A minibinder against a methyltransferase, one substitution at a time

The binder covers a patch of beta strands and neighboring loops on a methyltransferase, of which the sequence shown may be a single domain. Much of this surface is hydrophobic, with charged side chains, mostly basic, scattered around it.

Target sequence: MKPYSLMARADFYRLKFPNWPAPRADERWLDGMWVLGNNYRGSGLYGAYPPNYLNRIMSMFPDAENVLHLFSGSLPASSKYTRLDTHDADIICNAEQLSQYVKVDQFDLILADPPYSVEDALHYGQPMINRNKVLTECYLVLPSGGYLVWLDQVLPMFRKDEMHLCGLIGIVRSTNHRFRVASMFRRL

Starting minibinder, 68 residues: MPYLDIDLSSVFASVDDDEKYEIAAAEFLNKVFDIALNYYGLSPESPEAIEVIRKALKYIKEVAEKRY

Every structure and binding outcome here comes from prediction, and none has been measured. Each trial makes one substitution in the binder and compares it with the running best, initially the starting design. Only a favored substitution is carried forward.

Trial 1, p.Tyr21Phe, is predicted to bind worse. Binder Tyr21 sits in a loop against target Met157, and the phenylalanine variant cannot be placed with confidence. Only a hydroxyl is removed, so the packing contact does not explain the loss.

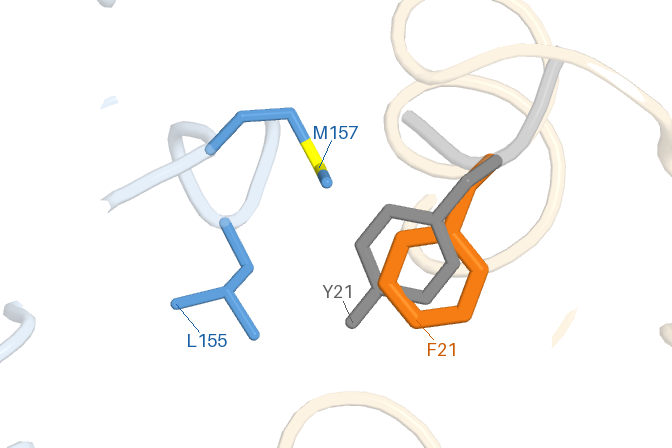
The p.Tyr21Phe substitution, with the old side chain in gray, the new one in orange, and target Leu155 and Met157 in blue. These views use one predicted model apiece and draw its polar contacts as dashes; a bond that most other predictions lack is treated as absent in the text.

In trial 2, p.Phe33Met leaves predicted binding about the same. Phe33, on the binder's second helix, rests against target Val172, His177 and Phe179. Methionine is also hydrophobic and may serve similarly, though its placement is uncertain.

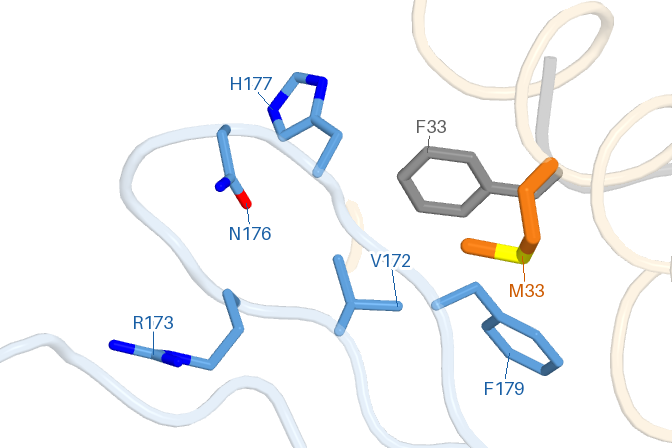
The p.Phe33Met site with target Val172, His177 and Phe179.

Trial 3, p.Glu65Arg, is neither favored nor disfavored by the calculation. Glu65, on the binder's third helix, hydrogen bonds to target Lys160 through its backbone, which may be why reversing the charge matters little. The arginine has no reliable modelled position.

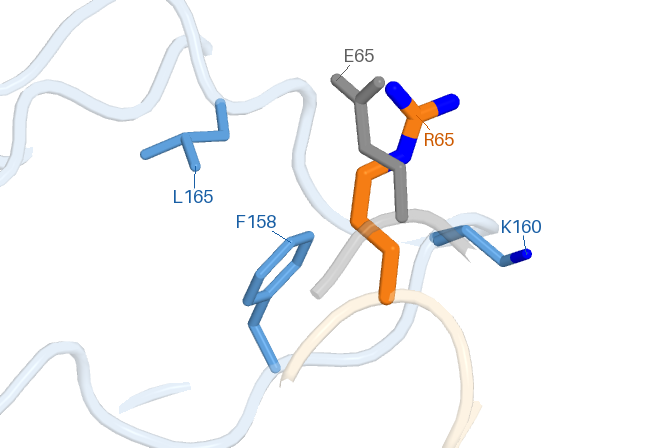
The p.Glu65Arg site with target Phe158, Lys160 and Leu165.

Trial 4 makes p.Glu51Ile, which the calculation disfavors. Binder Glu51, on the third helix, forms a salt bridge with target Arg24. The variant's geometry is unresolved, but isoleucine cannot pair with a charge, and that is the likely cost.

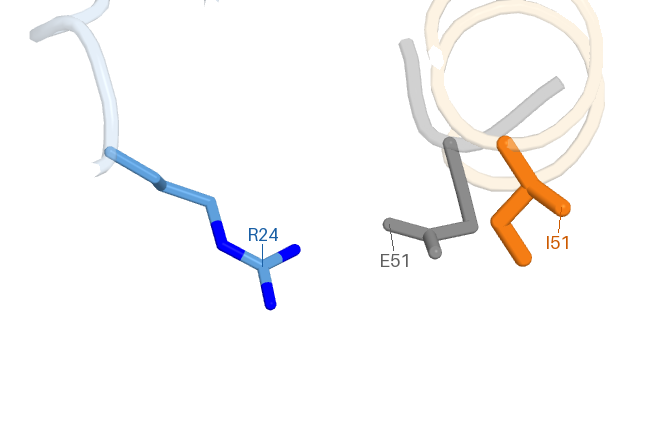
The p.Glu51Ile site beside target Arg24.

With p.Asn30Asp in trial 5, predicted binding is essentially unchanged. Binder Asn30, on the second helix, only grazes target Phe179, so there may be little to disturb. Where the aspartate would sit is unclear.

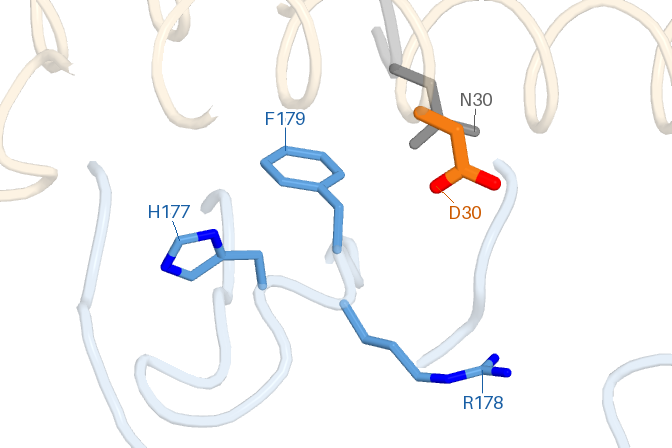
The p.Asn30Asp site with target His177, Arg178 and Phe179.

Trial 6, p.Glu65Pro, is predicted to bind worse. The contact at stake is the backbone hydrogen bond to target Lys160, and the variant yields no dependable arrangement. Unlike arginine, proline constrains the backbone and lacks an amide hydrogen, so it probably distorts this end of the helix.

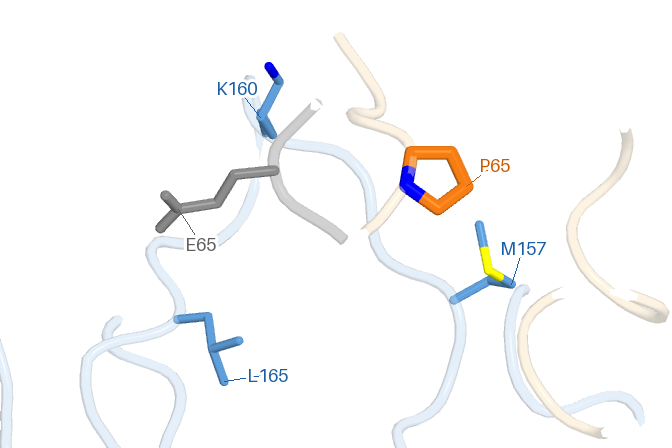
The p.Glu65Pro variant laid onto the earlier design's pose, with target Met157, Lys160 and Leu165.

Trial 7, p.Glu65Ala, comes out level with the running best in the calculation. Alanine keeps the backbone hydrogen bond to target Lys160. Taken with arginine and proline, this suggests that the position needs a suitable main chain and asks little of its side chain.

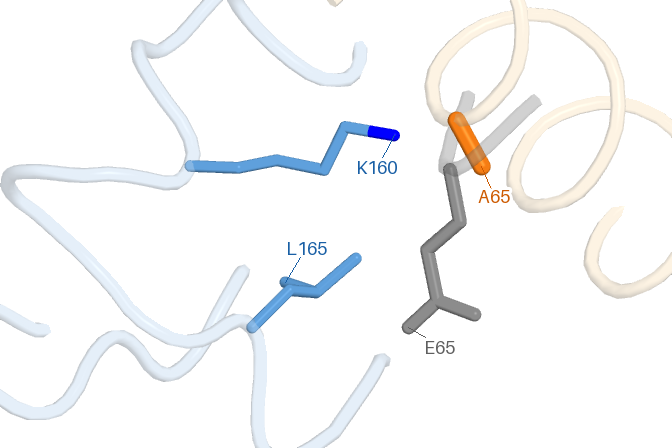
The p.Glu65Ala site with target Lys160 and Leu165.

In trial 8, p.Phe33Trp makes no appreciable difference to predicted binding. The model cannot say whether the larger ring keeps phenylalanine's contacts with target Val172, His177 and Phe179. Since methionine is also tolerated, the site seems to accept several large hydrophobic shapes.

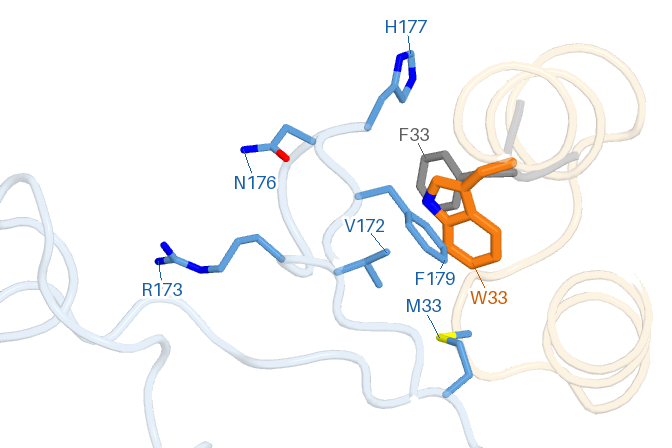
The p.Phe33Trp site with target Met33, Val172, His177 and Phe179.

Trial 9, p.Ile50Met, is predicted to bind about as well as the running best. Binder Ile50, on the third helix, just brushes target Met33, whereas methionine lies against both Met33 and Pro21 of the target. The longer reach adds contact without a computed benefit, perhaps because ordering a flexible side chain has its own cost.

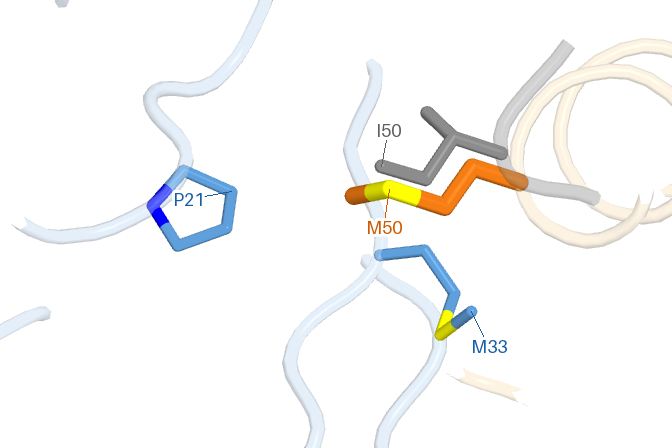
The p.Ile50Met site with target Pro21 and Met33.

Trial 10 introduces p.Leu57Met, and the calculation is indifferent. Binder Leu57, on the third helix, meets target Leu168 and Ile169, while methionine retains only Leu168. That remaining hydrophobic contact appears sufficient.

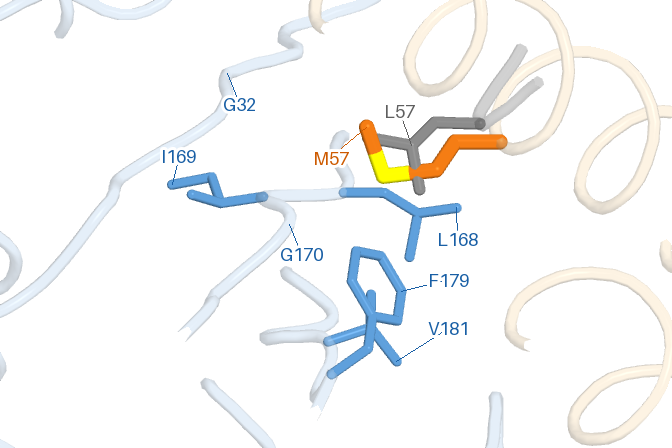
The p.Leu57Met site with target Leu168, Ile169 and their neighbors.

In trial 11, p.Arg54Asp is disfavored by the calculation. From the third helix, binder Arg54 forms a salt bridge with target Asp31, hydrogen bonds to the backbone of target Ala22, and lies against target Arg24 despite their shared charge. Aspartate is not reliably positioned, but it is probably too short for these contacts and would bring a negative charge toward Asp31.

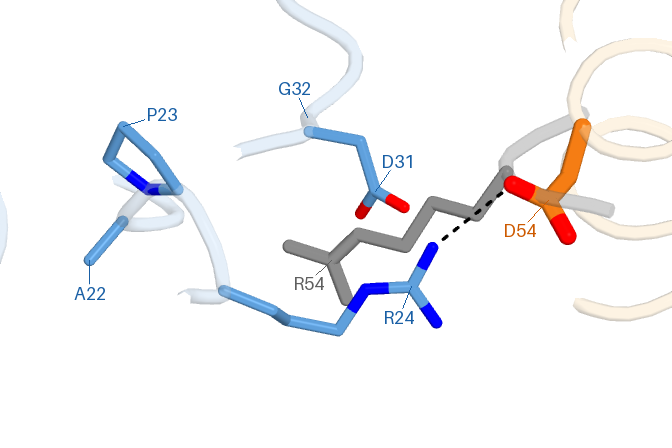
The p.Arg54Asp site with target Ala22, Arg24 and Asp31.

Trial 12, p.Glu22Lys, is predicted to bind far better and becomes the running best. Glu22, in the binder's strand, forms a salt bridge with target Arg131 and touches target Val154. Lysine keeps the Val154 contact but puts a positive charge near Arg131, so its own contacts do not explain the gain.

The surroundings tell us more. Binder Ile23 now packs against target Leu155 and makes a main-chain hydrogen bond with it, and binder Ala26 pairs its backbone with that of target Gln153. Meanwhile, binder Asp18 leaves target Met157, and binder Phe33 leaves target Val172. A reasonable inference is that this segment settles more closely along the target's strand, and that the backbone pairing outweighs the lost contacts.

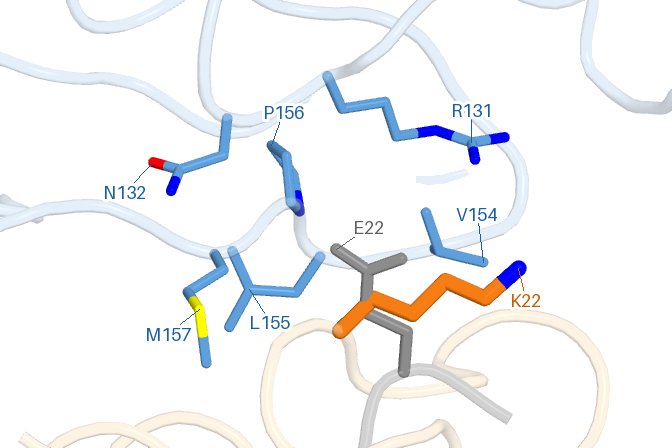
The p.Glu22Lys site with target Arg131, Val154 and Leu155.

Trial 13 adds p.Ala25Val, which is favored by the calculation and joins Lys22 in the running best. Both residues, early in the second helix, make a main-chain hydrogen bond with target Gln153. Alanine touches target Val154 and Val181, while valine touches Leu155 and Val181, plausibly filling this hydrophobic space better. Elsewhere, binder Tyr21 reaches target Asn132, binder Phe33 regains target Val172, and binder Lys58 forms a salt bridge with target Asp31. Binder Arg54 gives up its hydrogen bond to target Ala22.

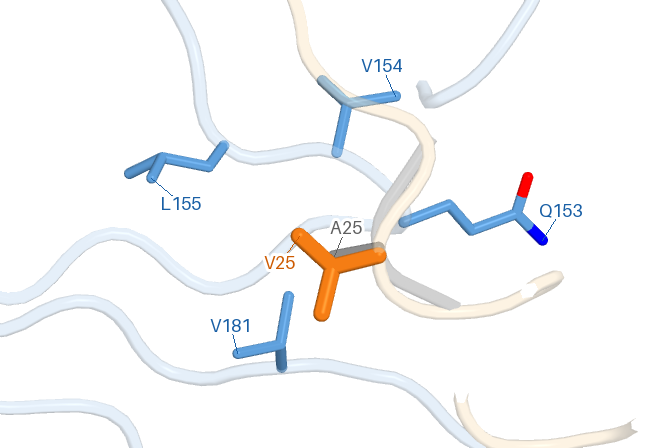
The p.Ala25Val site with target Gln153, Val154, Leu155 and Val181.

In trial 14, p.Leu29Ile is predicted to bind far worse. Binder Leu29, on the second helix, leans on target Phe179, and the isoleucine variant has no trustworthy placement. The two residues are isomers, which points to shape: branching at the beta carbon suits a helix less well and may spoil the fit against the ring.

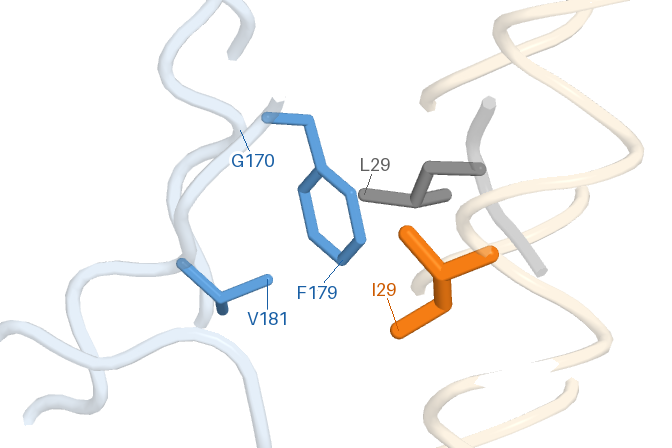
The p.Leu29Ile site with target Gly170, Phe179 and Val181.

Trial 15, p.Lys61Val, is strongly disfavored by the calculation. Binder Lys61, on the third helix, lies against target Trp29, as lysine's long aliphatic stem often does with aromatic rings. Valine may be too short to reach and is a poorer helix former, although the model is too uncertain to confirm either reason.

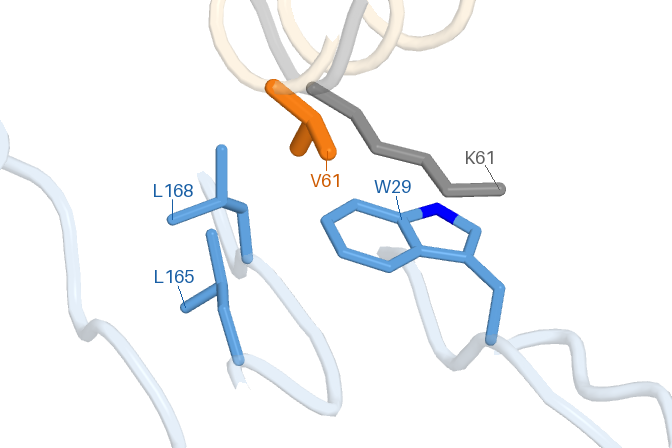
The p.Lys61Val site with target Trp29, Leu165 and Leu168.

With p.Tyr21Asp in trial 16, predicted binding stays about level. Aspartate loses tyrosine's packing against target Asn132 and Met157 but keeps the main-chain hydrogen bond to Met157, and binder Lys22 is no longer close to target Arg131. Less repulsion may offset the lost packing. The ring appears dispensable here, which leaves the phenylalanine result, obtained in the starting design, unexplained.

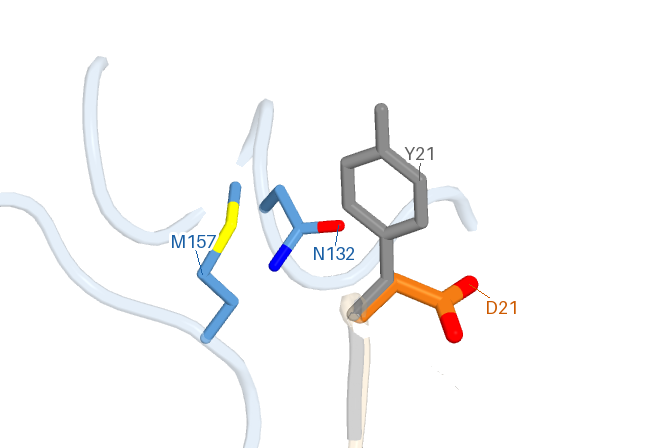
The p.Tyr21Asp site with target Asn132 and Met157.

Trial 17, p.Leu29Val, is predicted to bind worse. Valine still touches target Phe179, so contact alone is not enough. Like isoleucine it is beta-branched, supporting the idea that leucine's shape matters, though the contacts do not show why valine costs less.

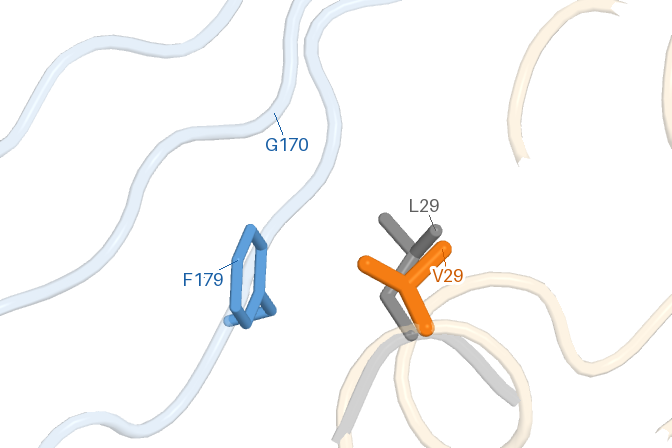
The p.Leu29Val site with target Gly170 and Phe179.

The overall best is the design from trial 13, carrying p.Glu22Lys and p.Ala25Val. It is predicted to bind far better than the starting design, and its interface is modelled with confidence.

Final sequence: MPYLDIDLSSVFASVDDDEKYKIAVAEFLNKVFDIALNYYGLSPESPEAIEVIRKALKYIKEVAEKRY

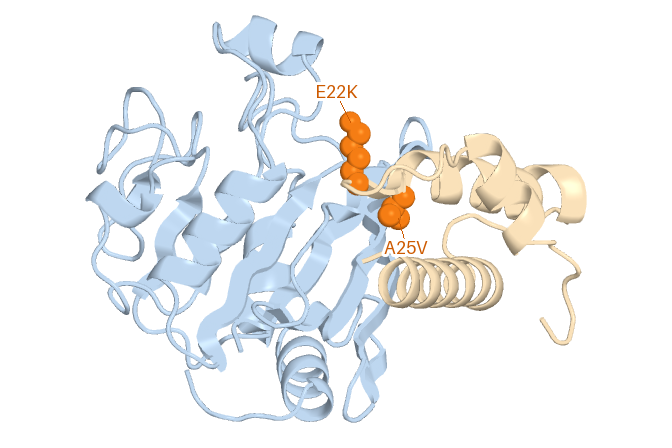
The whole final complex, with the target in pale blue, the binder in pale orange, and the side chains from p.Glu22Lys and p.Ala25Val as orange spheres.

Against this target, the predictions favor a binder whose backbone at positions 21, 23, 25 and 26 pairs with target Met157, Leu155 and Gln153. They prefer lysine to glutamate at binder position 22, despite nearby target Arg131, and valine to alanine at 25. The hydrophobic surface is best met by leucine at binder position 29 against target Phe179, with more latitude among sizeable nonpolar side chains at 33, 50 and 57.

Along the third helix, the predictions favor keeping binder Glu51, Arg54 opposite target Asp31, and the long Lys61 against target Trp29, while position 65 seems to contribute mainly through its backbone. The substitutions they warn against are beta-branched residues at 29, valine at 61, aspartate at 54, isoleucine at 51, proline at 65 and, at least in the starting design, phenylalanine at 21.